# Shaping a minibinder against a frog glutathione transferase

A tryptophan on one helix of the target, a glutathione transferase from Anura (frogs and toads), stood out in this site: binder phenylalanines clustered around its ring while an aspartate hydrogen-bonded to it. The binder was a 94-residue, three-helix protein. All structures and outcomes described here came from computer prediction, and none was measured.

Target sequence: METSQWQKAILLYLARKYKTPDHWYPSDLQKRARVDEYLAWQHTNTRPNSAKVFWTKCVSPTLLGKEAPREKLDAVLADFNTTMKNLEEKFLGNKPFIAGDEISVADLVAIVEIMQVIAGGVNVFEERPKLGAWKQQVVEAVGEDLFQEAHEWILSFSKQKFEPLPAELLQRLKSSPLYKD

Starting binder: DDDDDGSDELNEYVQAIFDKLFNTIMEFKNLDEEKFEKAWVDNLGEVFTAIISAFIFIKHNSGFDDKEIIKVFKEVVDVIIEALEEAIEDEDDD

Predicted complex (target, then binder):
Amino acid sequence: METSQWQKAILLYLARKYKTPDHWYPSDLQKRARVDEYLAWQHTNTRPNSAKVFWTKCVSPTLLGKEAPREKLDAVLADFNTTMKNLEEKFLGNKPFIAGDEISVADLVAIVEIMQVIAGGVNVFEERPKLGAWKQQVVEAVGEDLFQEAHEWILSFSKQKFEPLPAELLQRLKSSPLYKD
Amino acid sequence: DDDDDGSDELNEYVQAIFDKLFNTIMEFKNLDEEKFEKAWVDNLGEVFTAIISAFIFIKHNSGFDDKEIIKVFKEVVDVIIEALEEAIEDEDDD
């Protein structure tokens, strides 16, 4: 299976279609290059290493009815911790946002991935005050109520009762080649 | 606008989408846990983070009411489903 960049593709599509403020995906070529650099790095770093923690802490235990092996949890957390160190040192630095003085899609995709790890009960920001301050700035920029609302499902994953998909969605999935024959 | 109640219908719609999509993905998997974990980390799990970030982005940056936001959100979900179908097909190639 090829790795995908759904989050990036959708956000850039929406930014273009709805003429959102320029700072989200800057037209200035140097600022855009900084956003694009992070988005490329996120694809192989923040996204997979956050997803591994959520799988290990939340999804896999839901499937198996038991906690993941300690050795596996330790390994995925080590990779995540390395990712957080690199995010802070290589991309955020002393800036308020990843690409500079203004929030961009880079900050949004980064924090949304990290919230998967928060959902797994991991104290991401306790010993990372610079990233904690960054998270606060992102939340203030998008609105705390909206941020909390958007993450409600993932933060309460273990308490959710799952129901069948809406008929339209299920029909599209059933038309997939994987379900023929 | 100051619409605390305006988000109840939209929020319930988004929660229902997350629940149902997760259940459908779980029914589509092979029983091979290692392959499913790889597919989740590489692609399937991104469905949820893409929906979360799109929700924040559109609601923050648009002046749309809840009905228009739900309509945009359906467009986003359609794109994700097409891509998910393609990703699942590639995974079966071993």

Each trial was compared with the parent sequence, meaning the best design up to that point. Changes were made only to the binder.

## The target's tryptophans and amino terminus

Trial 1 made the change D19->I in helix 1, replacing the aspartate that hydrogen-bonded to target W153. Predicted binding stayed about the same, and the parent was kept. Isoleucine lay against the same ring, so nonpolar contact may have made up for the lost bond.

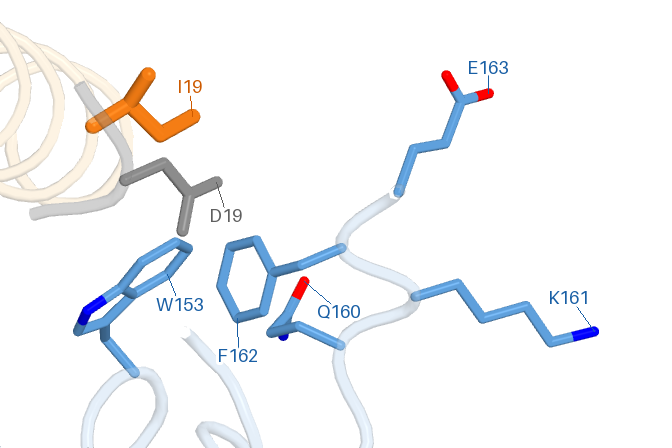
D19->I beside target W153 and F162, with the old side chain gray, the new one orange and target residues blue. Here and below, any dashes link polar atoms that lie close in one sampled model; the text follows the consensus of the predictions, so the two can differ.

Trial 2 combined V41->D/A50->Y in helix 2. The valine had touched target P48 and K52 and made a backbone hydrogen bond to R47, while the alanine sat against target W6 and Q7. The pair was computed to be unfavorable and was discarded. Aspartate kept only the K52 contact, tyrosine bonded to the target backbone at T3 and S4, and the binder shifted. A poorly accommodated charge or an oversized ring could have been responsible, but the two were not tested separately.

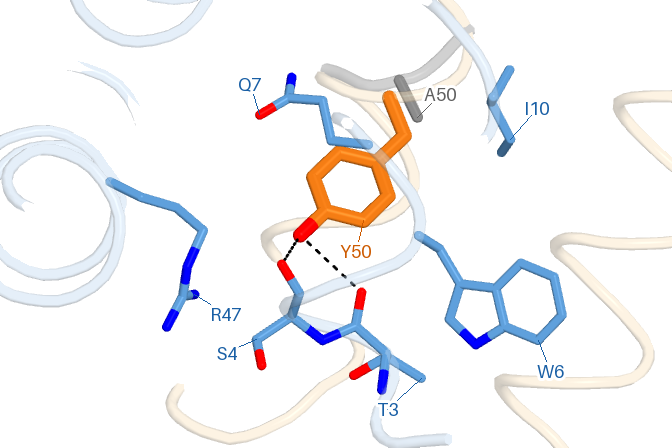
A50->Y among target T3, S4, W6 and Q7.

In trial 3, A87->M lengthened a helix 3 side chain that touched target M1. The modelled interaction was essentially unchanged, so alanine stayed. Methionine met the same residue, and a probably mobile chain end may have offered little to grip.

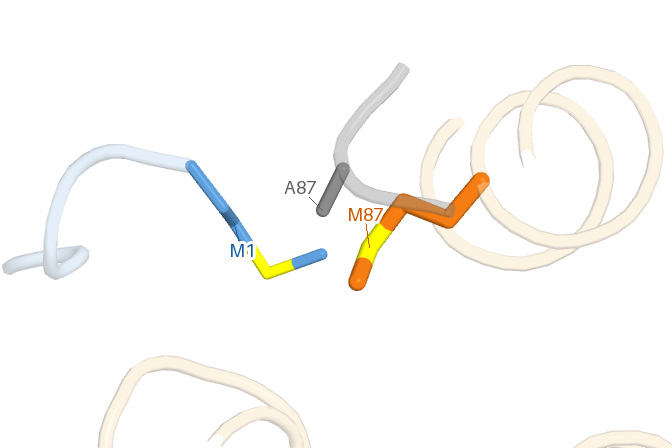
A87->M near target M1, with the old binder laid onto the new pose.

Trial 4, E85->D, shortened a helix 3 glutamate that had no lasting target contact. The change was computed to be neutral and was not kept. Aspartate also found no partner, and it preserved the charge.

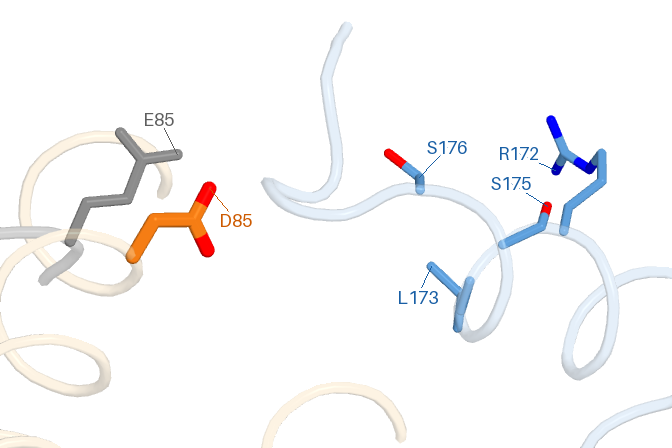
E85->D shown with target R172, L173 and S176.

## The helices on either side of helix 2

Trial 5 introduced V14->Y in helix 1, where valine had made no consistent contact with the target. The design was predicted to bind better and became the parent sequence. Tyrosine rested against target A150 and hydrogen-bonded to its backbone, while neighboring binder Q15 gained a bond to target E152. The longer side chain apparently bridged a gap, presenting a ring for contact and a hydroxyl for the backbone.

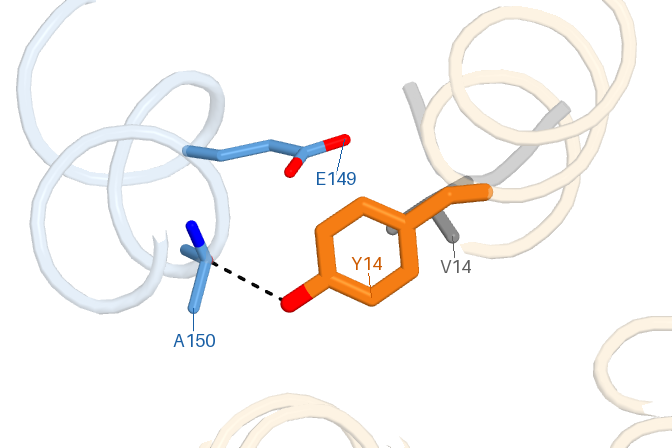
V14->Y next to target E149 and A150.

Trial 6, V72->I, enlarged a helix 3 residue lying against target Y18. Predicted binding held level, and valine remained. Isoleucine touched the same ring, suggesting that its extra carbon buried little more surface.

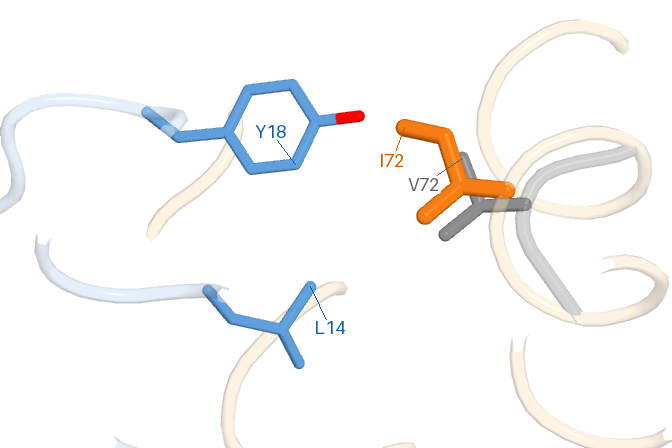
V72->I beside target L14 and Y18.

## The first half of helix 2 and the adjoining rim

Trial 7 paired N23->Q/A50->V. The helix 1 asparagine had only grazed target F162, E163 and L165, and the alanine touched target Q7. The modelled interaction was no stronger or weaker, and the parent stood. Glutamine made no persistent contact, while valine met target W6 and Q7. Position 50 thus seemed to have room for modest growth.

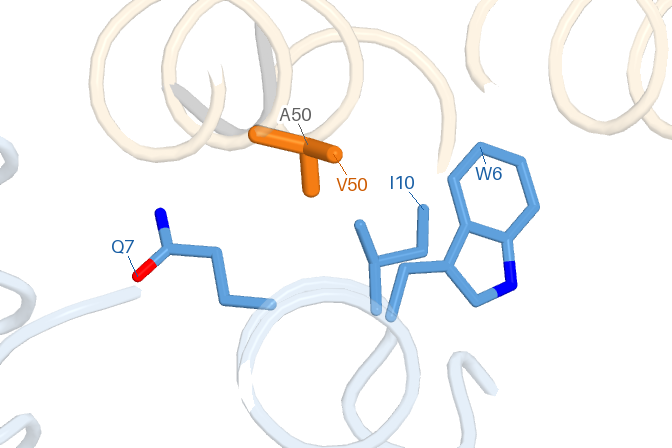
A50->V with target W6, Q7 and I10.

Trial 8, E33->Q/E85->N, removed negative charges from a helix 2 residue touching target L64 and a helix 3 residue without a partner. The computed effect was neutral, and neither change was retained. Glutamine instead contacted target L173 and hydrogen-bonded to S176, perhaps an even trade, while asparagine remained unengaged.

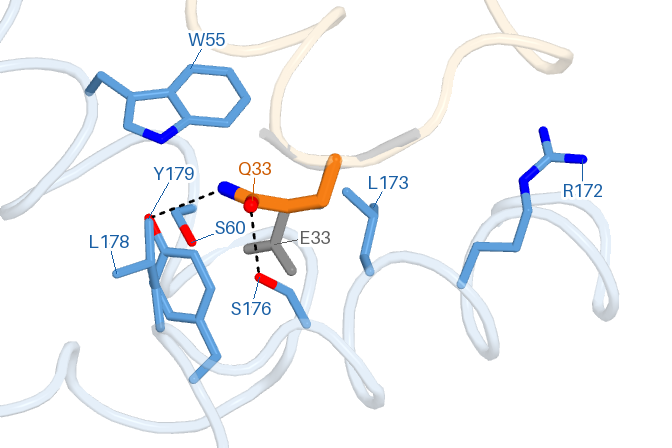
E33->Q near target L173, S176 and Y179.

Trial 9 tested F22->Y/E46->F. The helix 1 phenylalanine had nestled among target W153, F157 and F162. The helix 2 glutamate had touched target Q5, W6, Q7 and R47, bonding to the backbone of W6 and Q7. The variant was predicted to bind about as well as the parent, which stayed. Tyrosine preserved the aromatic cluster, but the new phenylalanine reached only target T3. New contacts from binder E33 to target L173, S176 and Y179 may have offset the loss.

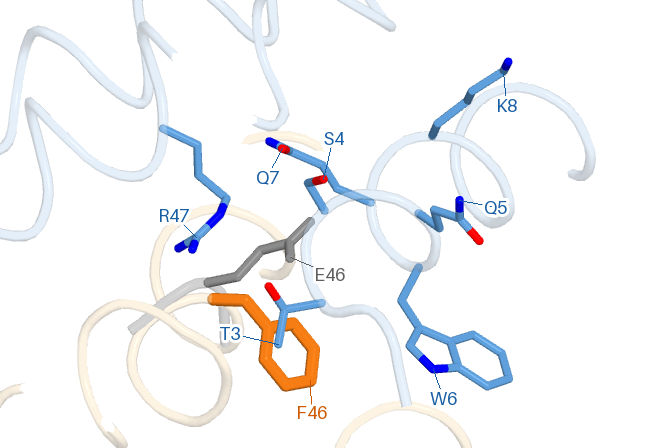
E46->F alongside target T3, W6, Q7 and R47.

In trial 10, E27->I replaced a helix 1 glutamate that lacked a regular partner. Predicted binding hardly moved, and the change was dropped. Isoleucine did reach target L173 and Y179, so the contacts alone did not explain the lack of gain.

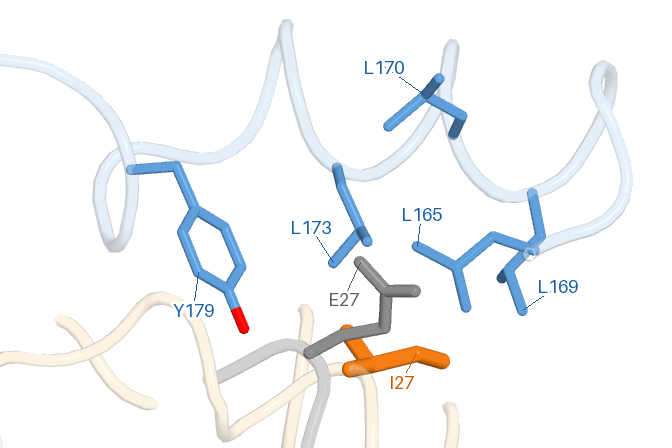
E27->I facing target L169, L173 and Y179.

## The middle and far end of helix 2

Trial 11 made the changes F55->V/H60->A. The phenylalanine had covered target L146, E149 and A150, and the histidine had touched target V142 and hydrogen-bonded to its backbone. The modelled interaction got weaker, so the parent was retained. Valine only brushed L146 and A150, and alanine stayed near V142 without the bond. Losing the aromatic cover, the hydrogen bond or both probably loosened this patch.

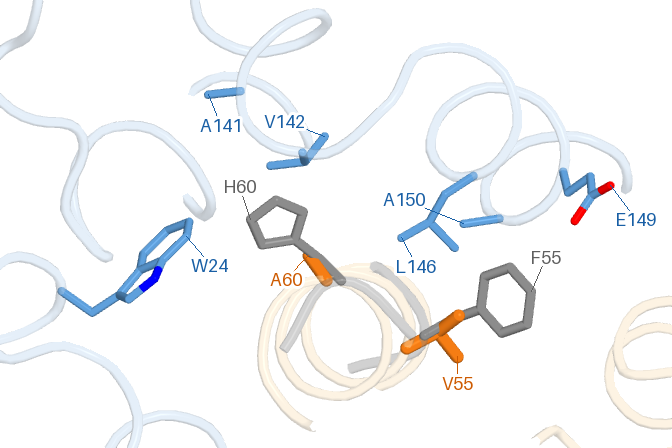
F55->V/H60->A with target W24, V142, L146 and A150.

Trial 12 combined S53->T/A83->L. The serine had hydrogen-bonded to target Q7 and touched L11 and L108, while the helix 3 alanine met target W6. The pair was computed to be neutral and was set aside. Threonine kept the bond and also reached target V109 and V112, and leucine stayed on W6. Both appeared to fill much the same roles as before.

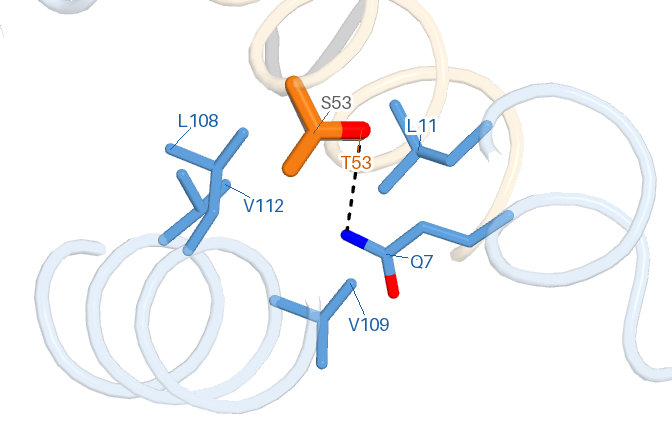
S53->T among target Q7, L11, L108, V109 and V112.

Trial 13, T49->A, trimmed a threonine that hydrogen-bonded to target Q7 and E113 and lay against V112 and Q116. Predicted binding was about equal, and the parent kept its threonine. Alanine made only glancing contact with those residues. The bonds may have been worth little overall, since polar groups must give up water to form them.

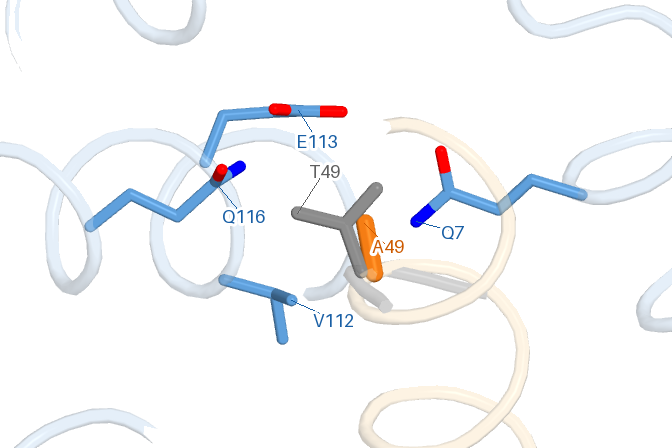
T49->A opposite target Q7, V112, E113 and Q116.

## Around the edges of the site

Trial 14 tested K20->F/D92->K. The helix 1 lysine had skimmed target L173, and the helix 3 aspartate had no stable contact. The modelled interaction remained similar, and neither change was carried forward. Phenylalanine settled against L173 and the new lysine stayed free. As in trial 10, added nonpolar contact on this rim seemed to count for little.

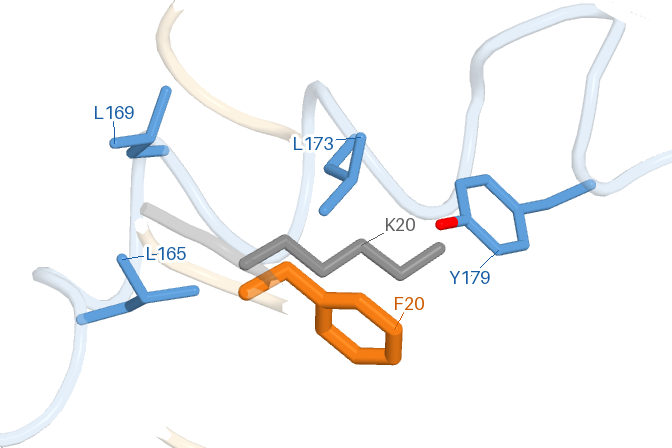
K20->F near target L165, L169 and L173.

Trial 15 placed tyrosines in helix 2 with V41->Y/F55->Y. The valine had contacted target P48 and K52, with a backbone bond to R47, and the phenylalanine had lain over target L146, E149 and A150. The computed result was level with the parent, which was kept. Binder Y41 exchanged target P48 for W55, and binder Y55 held its contacts while adding a hydrogen bond to target E149. Keeping a ring at 55 and avoiding a charge at 41 may explain the contrast with trials 11 and 2.

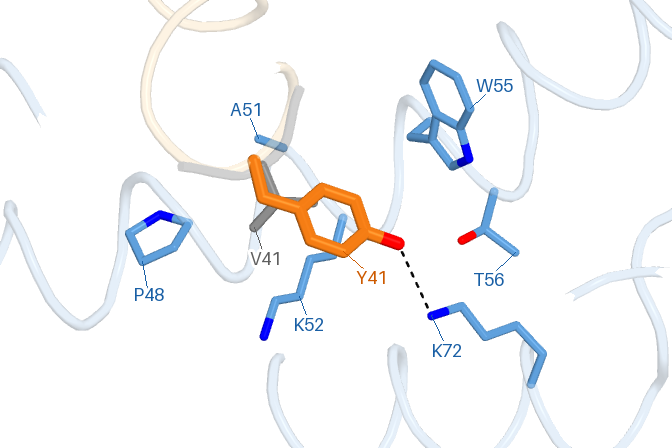
V41->Y beside target P48, K52 and W55.

Trial 16, E46->Q/D94->H, altered the glutamate lying along target Q5, W6, Q7 and R47, together with the binder's unengaged terminal residue. Predicted binding was much the same, so the parent remained. Glutamine bonded to the target backbone at S4 and W6 and still touched R47, while histidine found no partner. Together with trial 9, this suggested that position 46 did not require a negative charge.

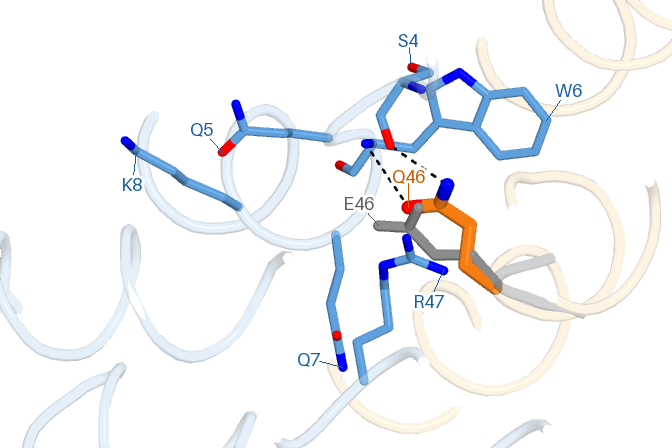
E46->Q with target S4, W6, Q7 and R47.

Trial 17 exchanged aromatic residues for smaller nonpolar ones, W40->M/F64->L. The helix 2 tryptophan had pressed against target F54, W55 and V59, and the phenylalanine, in the loop after that helix, touched target Y18. The pair was computed to be favorable and was adopted. Methionine kept only the W55 contact, and leucine remained on Y18. Nearby, binder F36 left target W55 and gained L169, binder F22 reached target L63, and binder E33 met target L173, although binder V41 lost its hold on target R47 and P48. Less bulk may have let the helices settle differently, but neither change could be credited alone.

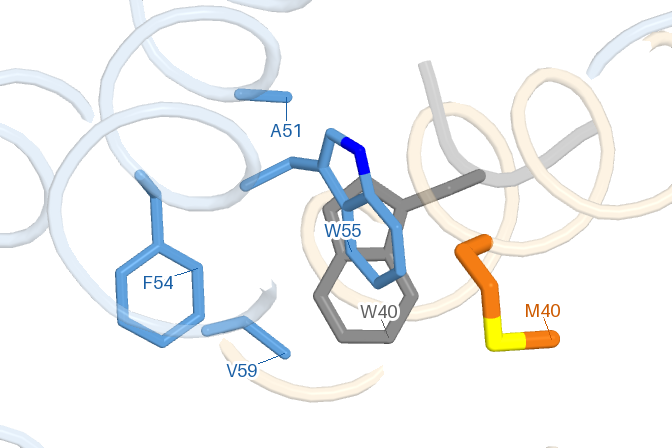
W40->M against target F54, W55 and V59.

## The interface as a whole

The best design overall carried V14->Y/W40->M/F64->L and was predicted to bind better than the starting binder, with a confidently modelled interface.

Final binder: DDDDDGSDELNEYYQAIFDKLFNTIMEFKNLDEEKFEKAMVDNLGEVFTAIISAFIFIKHNSGLDDKEIIKVFKEVVDVIIEALEEAIEDEDDD

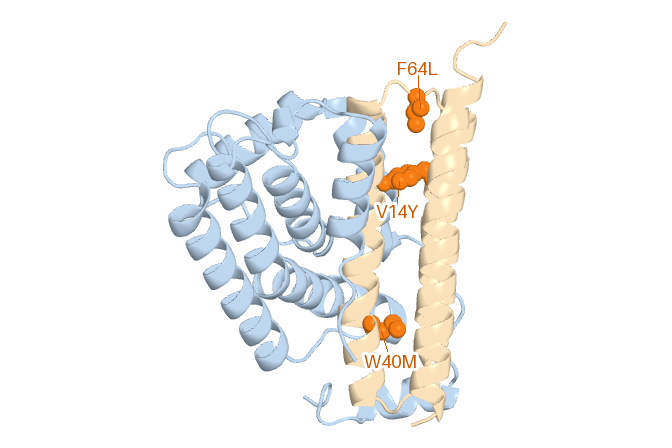
The whole final complex, with the target pale blue, the binder pale orange and the side chains changed by V14->Y/W40->M/F64->L as orange spheres.

The predictions favored a binder whose helix 2 laid I52, F55, I56 and F57 across a largely nonpolar target surface including L11, L108, V142 and A150, while binder F18 and F48 met target W153. Of these binder positions only 55 was varied, so the roles of the others were inferred from contacts. The clearest preference was for tyrosine at binder position 14, reaching the backbone of target A150. Methionine at 40 and leucine at 64 were favored as a pair.

Binder positions 19, 46 and 49 tolerated the loss of hydrogen bonds, and larger nonpolar surfaces at 20 and 27 brought no predicted gain. The combinations to avoid were aspartate at 41 with tyrosine at 50, and small side chains at both 55 and 60. There the predictions favored keeping an uncharged residue at 41, a small one at 50, an aromatic ring at 55 and a hydrogen-bonding histidine at 60.